How does a small helical binder grip a surface where oily side chains sit right beside charged ones? That was the problem at this site on a DUF1638 domain-containing protein from Clostridia, a mostly helical patch with tyrosines, tryptophan and isoleucine among acidic and basic residues. Both the structures and the binding effects here were computed rather than measured, so they could be mistaken.

Target sequence: MTKIIACQTIQDEILSILPNNVETKFLKYALHRQPGRLKEKLQEAINETRNHNTILLGYGLCSNSIAGLHSKDKTLVIPRVHDCISILLGSREEYNKKFRQSPGTIYLSKGWIDHGGDPYANYQDYAEQYDEETAQWIIEEEYKNYEQLVFINTEVGDLSKYKDYSRKVANYLDLNYKEVNGSLRMVEKLLNQDWDQDFITVPPEQMVIRNHFM

Starting binder: VSRSSRSEKERRIRRVRRRIEVVLDKVLIKIEQSMQEDEPYDQQYQQYVQFRLILEALLGFLRNPEDYDDVSDDELDDIEELVRAIFSAVR

Predicted starting complex, target first:
Amino acid sequence: MTKIIACQTIQDEILSILPNNVETKFLKYALHRQPGRLKEKLQEAINETRNHNTILLGYGLCSNSIAGLHSKDKTLVIPRVHDCISILLGSREEYNKKFRQSPGTIYLSKGWIDHGGDPYANYQDYAEQYDEETAQWIIEEEYKNYEQLVFINTEVGDLSKYKDYSRKVANYLDLNYKEVNGSLRMVEKLLNQDWDQDFITVPPEQMVIRNHFM
Amino acid sequence: VSRSSRSEKERRIRRVRRRIEVVLDKVLIKIEQSMQEDEPYDQQYQQYVQFRLILEALLGFLRNPEDYDDVSDDELDDIEELVRAIFSAVR
Repeated sequence: MTKIIACQTIQDEILSILPNNVETKFLKYALHRQPGRLKEKLQEAINETRNHNTILLGYGLCSNSIAGLHSKDKTLVIPRVHDCISILLGSREEYNKKFRQSPGTIYLSKGWIDHGGDPYANYQDYAEQYDEETAQWIIEEEYKNYEQLVFINTEVGDLSKYKDYSRKVANYLDLNYKEVNGSLRMVEKLLNQDWDQDFITVPPEQMVIRNHFM
Repeated sequence: VSRSSRSEKERRIRRVRRRIEVVLDKVLIKIEQSMQEDEPYDQQYQQYVQFRLILEALLGFLRNPEDYDDVSDDELDDIEELVRAIFSAVR
């Protein structure tokens, strides 16, 4: 009996290949904006799981929000990556390769856009929180060292309007726009118990630690 | 100093204060995240605490409008550079 607890940003990809014997729970992306809240909600979801021996986490390290998670009686399995968007690149090796080639890259996907995780949505949130002049300054400082924006095409759903939107976001930031093919490989391996060196397995009564992601 | 010139200085100082507040908010988030790591209160945590203290001191320095005439443009330039450096370190 297996349950996956994952971020909404990869929900469509997970559901597209979900096995019949895996139960799902998706958490809101907005939890990343509330320090400690994501860990709290993940731990609650783990603790509420009753009839499963294994819990899959559709998360990477995610600004260290995953470190400290534990279960008394269940095994936790986690992709060995730094963030949720990297899961869609298909492996830790592919993520590292792209990072070495182009470290100044913003990645977007359909799920990221749907849940307000893109730079233009961030501008709108900052403008509401502070004001437009301050929001513009925040975005300029947050993204000043980036050179390109890359849309990850996972071929799940109709992506044409998301590519159009991503081009607009790239123009807004004066960045080069590119597309890459994503991969469901990491999600598929997570869901089908094909857990290799790209995954971390944490036994019952043990805790997720940052060194696991090294 | 003319009223127009004083008005411009006041607007700049309010803008600089707002930027300090933004970066302070981000530093506070980093402090909270660092407290939830396997080794809380490590060197990284201490660095974030120092950033908080610096930013709070800068807000205090720019608190009183009666003192704004005494704040030079060079001092504001230095403050903005420091704020951007802290922002870059916690981004």

Each step was compared with the baseline, the best design up to that point. Swaps always refer to the binder, and the residues they touch belong to the target.

Step 1 was R19V/V22F/I29F, all in binder helix 1. R19 had rested on the target's W137 and V22 on Y130, W137 and I138, while I29 had no stable partner. Here the swaps were predicted to lower binding. V19 still met W137, F22 touched Y126, Y130 and I138, and F29 grazed R33. Binder residues R18 and K26 lost their polar contacts, possibly because the larger ring at 22 shifted the helix.

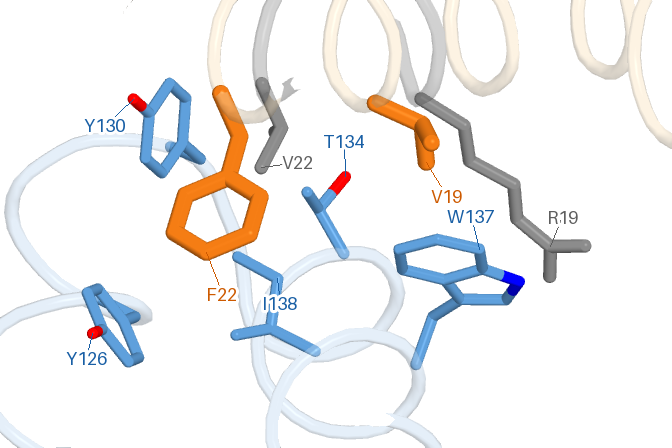
V22F and R19V near target Y126, Y130, W137 and I138, with old side chains gray, new ones orange and target residues blue. In every panel, a dashed line is a polar contact in that particular model; the text follows the consensus of the predictions, so the two can differ.

Step 2 tried K26F/V27T/Q33S on the same helix. K26 had hydrogen-bonded to Y126 and paired with E142, V27 had no lasting contact, and Q33 lay against P35. Predicted affinity was higher, and this became the baseline. F26 packed against Y126, T27 stayed out of contact, and S33 only brushed P35. Aromatic packing may have been worth more than an exposed salt bridge, though K26F was never tested alone.

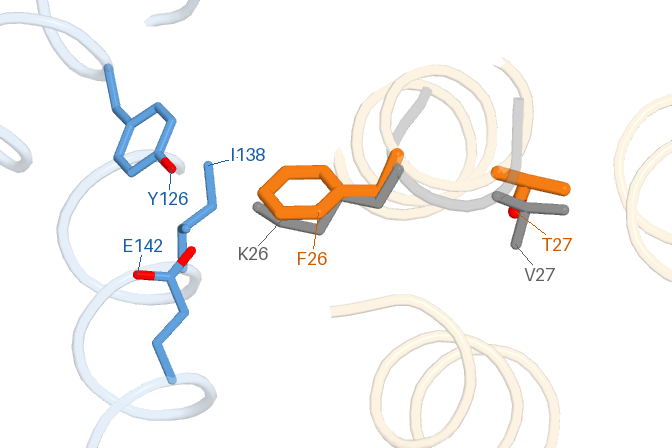
K26F and V27T near target Y126, I138 and E142.

Step 3, R19G, removed the side chain lying on W137. Set against the baseline, the variant's modelled binding was far inferior. No reliable bound arrangement emerged. Glycine would leave the tryptophan uncovered and also tends to destabilize helices, and either could have contributed.

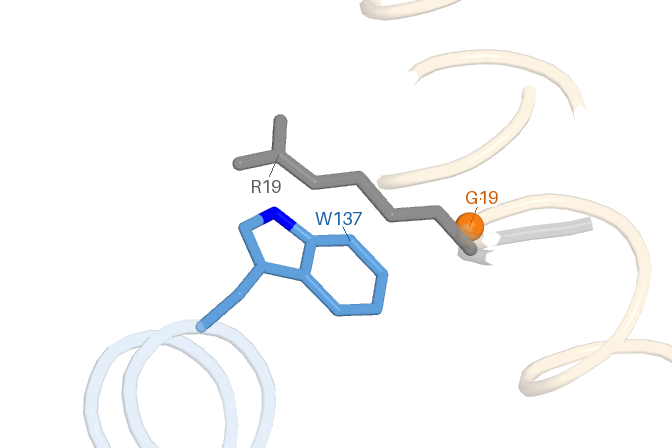
R19G beside target W137.

Step 4 combined V22A/Q36R/E37L in helix 1. V22 had touched Y130, W137 and I138. Binder Q36 had met target G36 and made a backbone hydrogen bond with K39, while E37 had hydrogen-bonded to N64 and paired with R210. These swaps were predicted to raise binding and were carried forward. A22 kept Y130 and I138, R36 formed a salt bridge with E40 despite the nearby positive R37, and L37 settled against P35 and K39. Binder F26 also reached I138, suggesting that alanine allowed a closer fit, although the credit could not be divided.

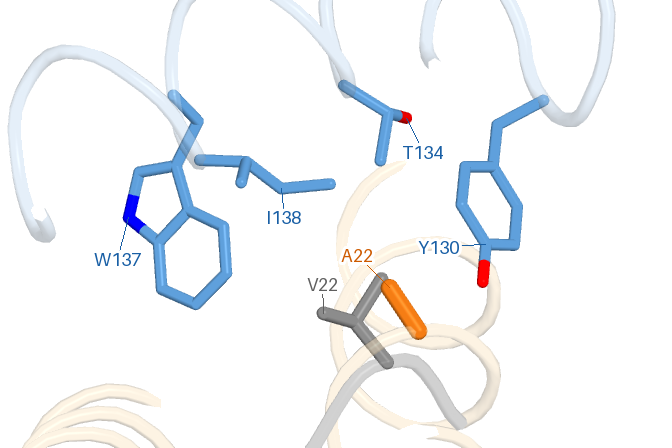
V22A among target Y130, T134, W137 and I138.

Step 5 was A22D, at the alanine touching Y130 and I138. Computed affinity was far lower than the baseline's, and no trustworthy pose was found. Burying a carboxylate against those greasy side chains would probably cost its hydration with little in return.

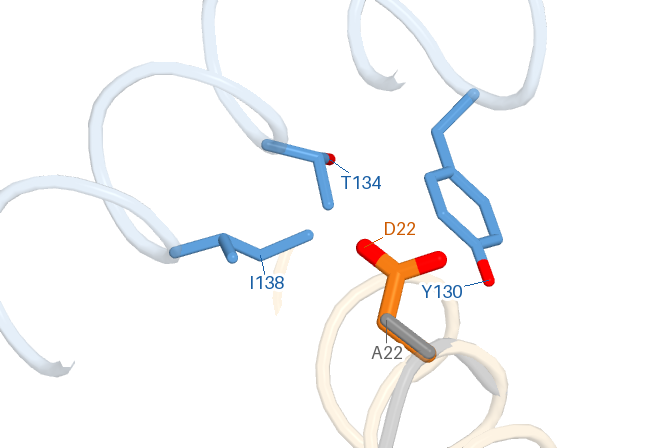
A22D laid onto the earlier design's pose, with target Y130, T134 and I138.

Step 6 made R91M at the binder's tail, where arginine had hydrogen-bonded to the E141 backbone and leaned on E142. Beside the baseline, its predicted binding was essentially indistinguishable, so R91 stayed. Methionine kept the E142 packing, but the hydrogen bond went, as did binder R84's salt bridge with E141. Those exposed interactions apparently added little.

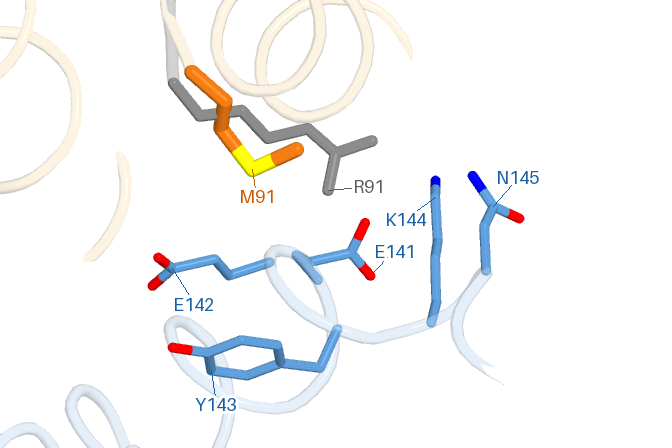
R91M beside the target stretch from E141 to N145.

Step 7, R18K, changed a helix 1 arginine paired with D131. The swap was predicted to keep binding steady and was not retained. Lysine only skimmed D131 and T134, suggesting that this salt bridge was dispensable too.

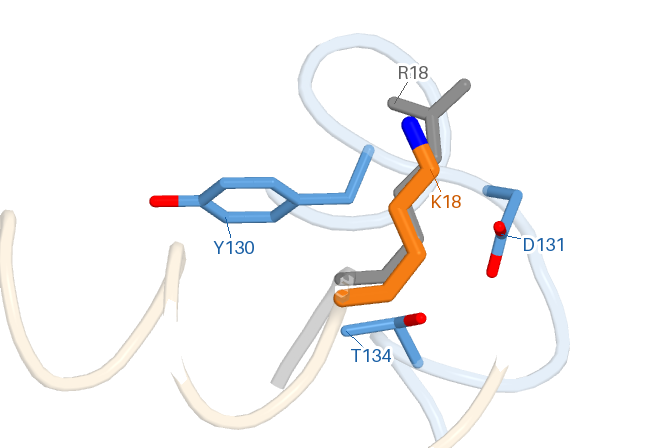
R18K near target Y130, D131 and T134.

Step 8 was R19M/R36E/R91Y. R19 had covered W137, R36 had paired with E40 while touching G36 and R37, and R91 had contacted E141 and E142. Modelled affinity came out far lower. M19 stayed on W137 and Y91 hydrogen-bonded to E142, but E36 hardly reached G36 and K39, and binder F87 lost I138. Placing an acid near target E40 was a plausible culprit, though the other swaps could have shared the blame.

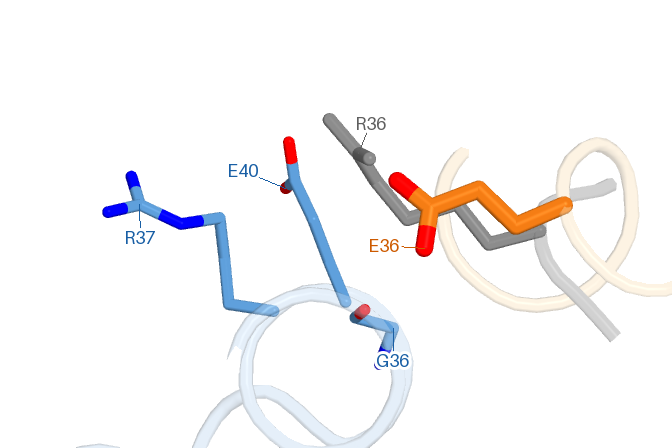
R36E near target G36, R37 and E40.

Step 9 tried A22L/I29D/F87V. A22 had sat on Y130 and I138, I29 had grazed R33, and F87, in helix 4, had spanned W137, I138, E141 and E142. Against the baseline, predicted binding was inferior. L22 added Y126 and T134, D29 found no stable partner, and V87 held only I138. Crowding at 22 or lost coverage at 87 could each have explained it.

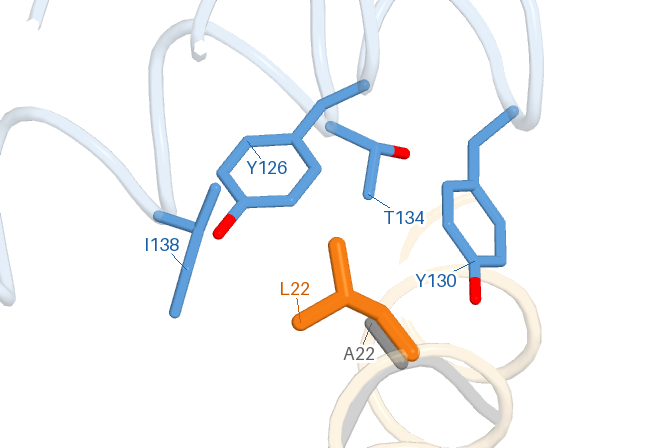
A22L among target Y126, Y130, T134 and I138.

Step 10 was S88H, at a helix 4 serine with no consistent target contact. Here the swap was predicted to raise binding, and it joined the baseline. Histidine packed against E141 and hydrogen-bonded to it, while binder R91 gained a hydrogen bond to Y126 and a salt bridge with E142. Although A22 slipped off I138, the longer polar side chain at 88 seemed to put an idle position to use.

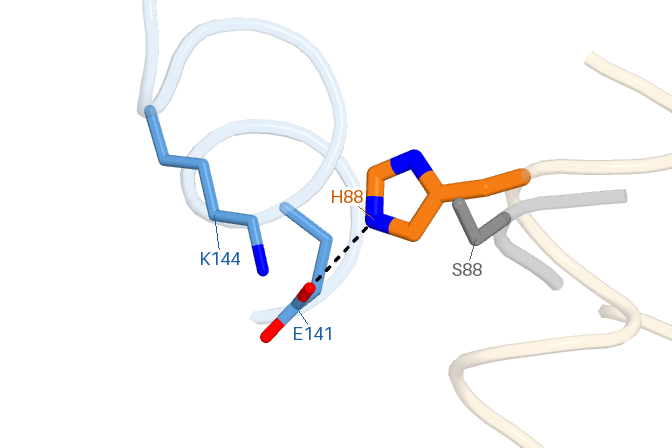
S88H near target E141 and K144.

Step 11 combined R15L/A22V/F87M. R15, in helix 1, had packed and paired with E133, A22 had touched Y130, and F87 had covered W137, I138, E141 and E142. Computed affinity was lower than the baseline's. L15 kept the packing without the charge, V22 reached I138 as well as Y130, and M87 lost E142. Extra bulk at 22 and the missing ring at 87 were again both suspects.

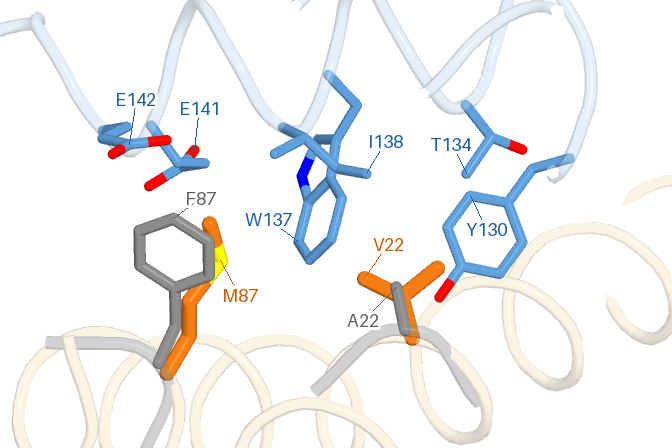
F87M and A22V with target Y130, W137, I138, E141 and E142.

Step 12, A22Y, replaced only the alanine resting on Y130. Measured against the baseline's prediction, its modelled binding was far inferior. Tyrosine touched Y126, Y130 and I138, but binder F26 lost both Y126 and I138. The big ring appeared to gain its contacts by displacing a useful neighbour.

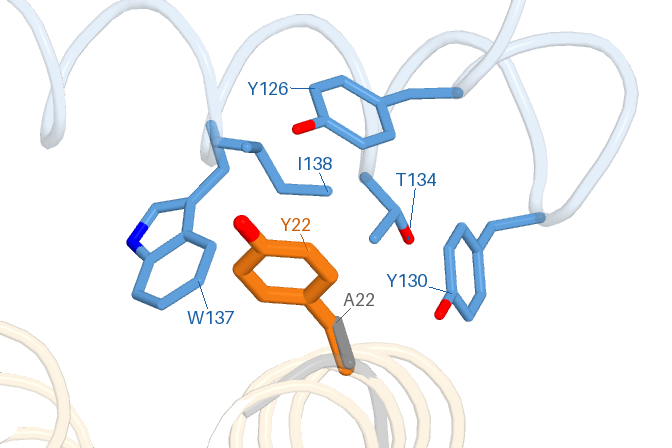
A22Y among target Y126, Y130, W137 and I138.

Step 13 was R19Q, at the arginine lying across W137. Binding was predicted to hold steady, and the baseline stood. Glutamine still packed on the tryptophan. Taken with the glycine result, this suggested that the position needed a helix-friendly side chain with some reach, rather than a positive charge.

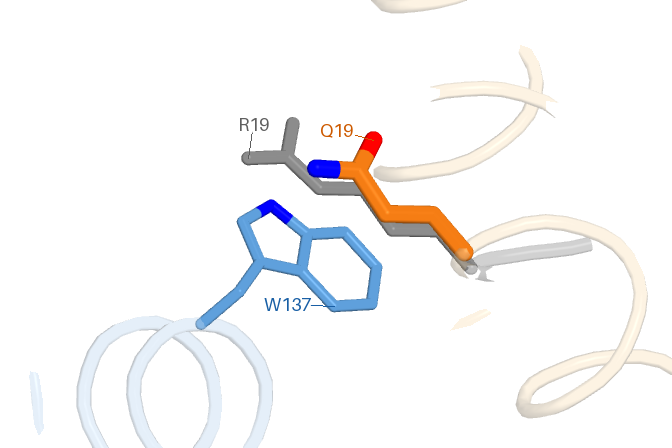
R19Q beside target W137.

Step 14 tried R15I/R36L/P40I. R15 had paired with E133 and R36 with E40, while binder P40, in a loop, had no regular partner. Predicted affinity was similar, so the swaps were left behind. I15 packed against E133, L36 touched G36 and made a backbone hydrogen bond with K39, and I40 remained unengaged. Neither lost salt bridge looked essential, although binder R11 may have compensated by pairing with E133.

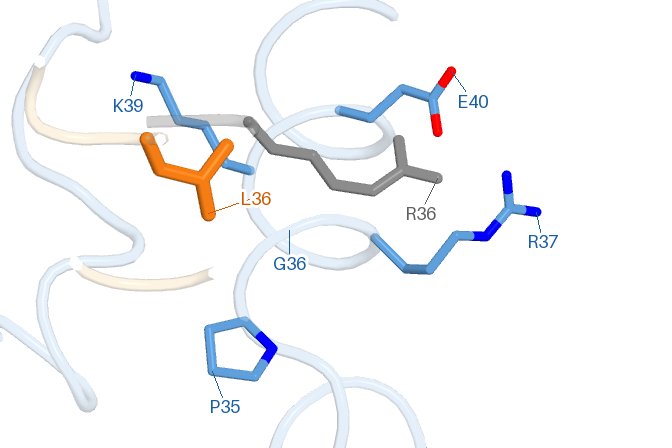
R36L near target P35, G36, R37, K39 and E40.

Step 15 was R18N/D25E/F87L. R18 had paired with D131 and E133, D25 in helix 1 had hydrogen-bonded to Y130, and F87 had spanned W137, I138, E141 and E142. Compared with the baseline, expected binding was inferior. N18 hydrogen-bonded to D131 and E25 kept the bond to Y130, but L87 let go of I138 and E142. Reduced coverage at 87 was a likely contributor, though it was not isolated.

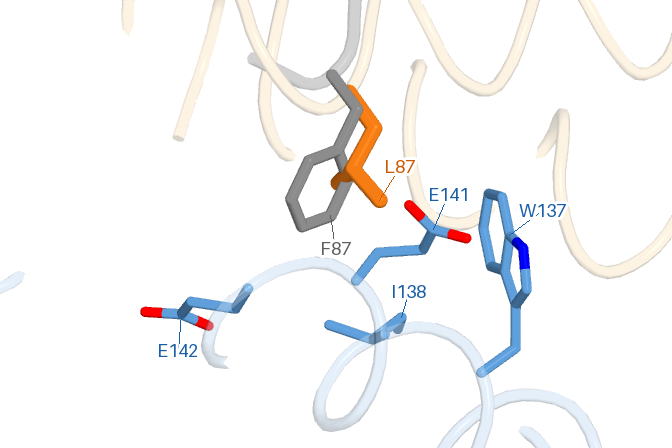
F87L against target W137, I138, E141 and E142.

The best design overall was the baseline from step 10, carrying V22A/K26F/V27T/Q33S/Q36R/E37L/S88H. Its predicted binding was far better than the starting binder's, and its interface was modelled with confidence.

Final binder: VSRSSRSEKERRIRRVRRRIEAVLDFTLIKIESSMRLDEPYDQQYQQYVQFRLILEALLGFLRNPEDYDDVSDDELDDIEELVRAIFHAVR

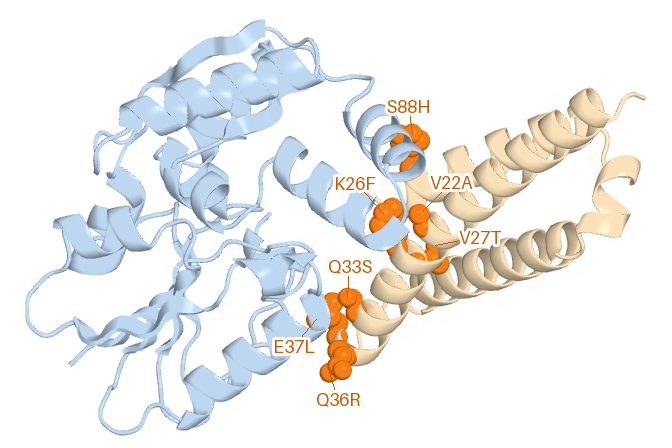
The final complex, with the target pale blue, the binder pale orange and side chains that differ from the start as orange spheres.

The predictions favored a binder that covered the target's Y126, Y130, W137 and I138 without crowding them. That meant a small, uncharged alanine at binder position 22, phenylalanine at 26 and 87, and a side chain such as arginine or glutamine at 19, with V23 also on W137 and D25 bonding to Y130. The case for both phenylalanines came from combined swaps. Histidine at 88, hydrogen-bonding to target E141, was the one gain shown by a single swap. At the far end of helix 1, the predictions accepted arginine or leucine at 36, with leucine at 37 against target K39 and N64, while the arginines at 15, 18 and 91 looked replaceable.

The clearest things to avoid were aspartate or tyrosine at 22 and glycine at 19. On the weaker evidence of combined swaps, the predictions also argued against anything else larger than alanine at 22, an acid at 36, and giving up the aromatic ring at 87.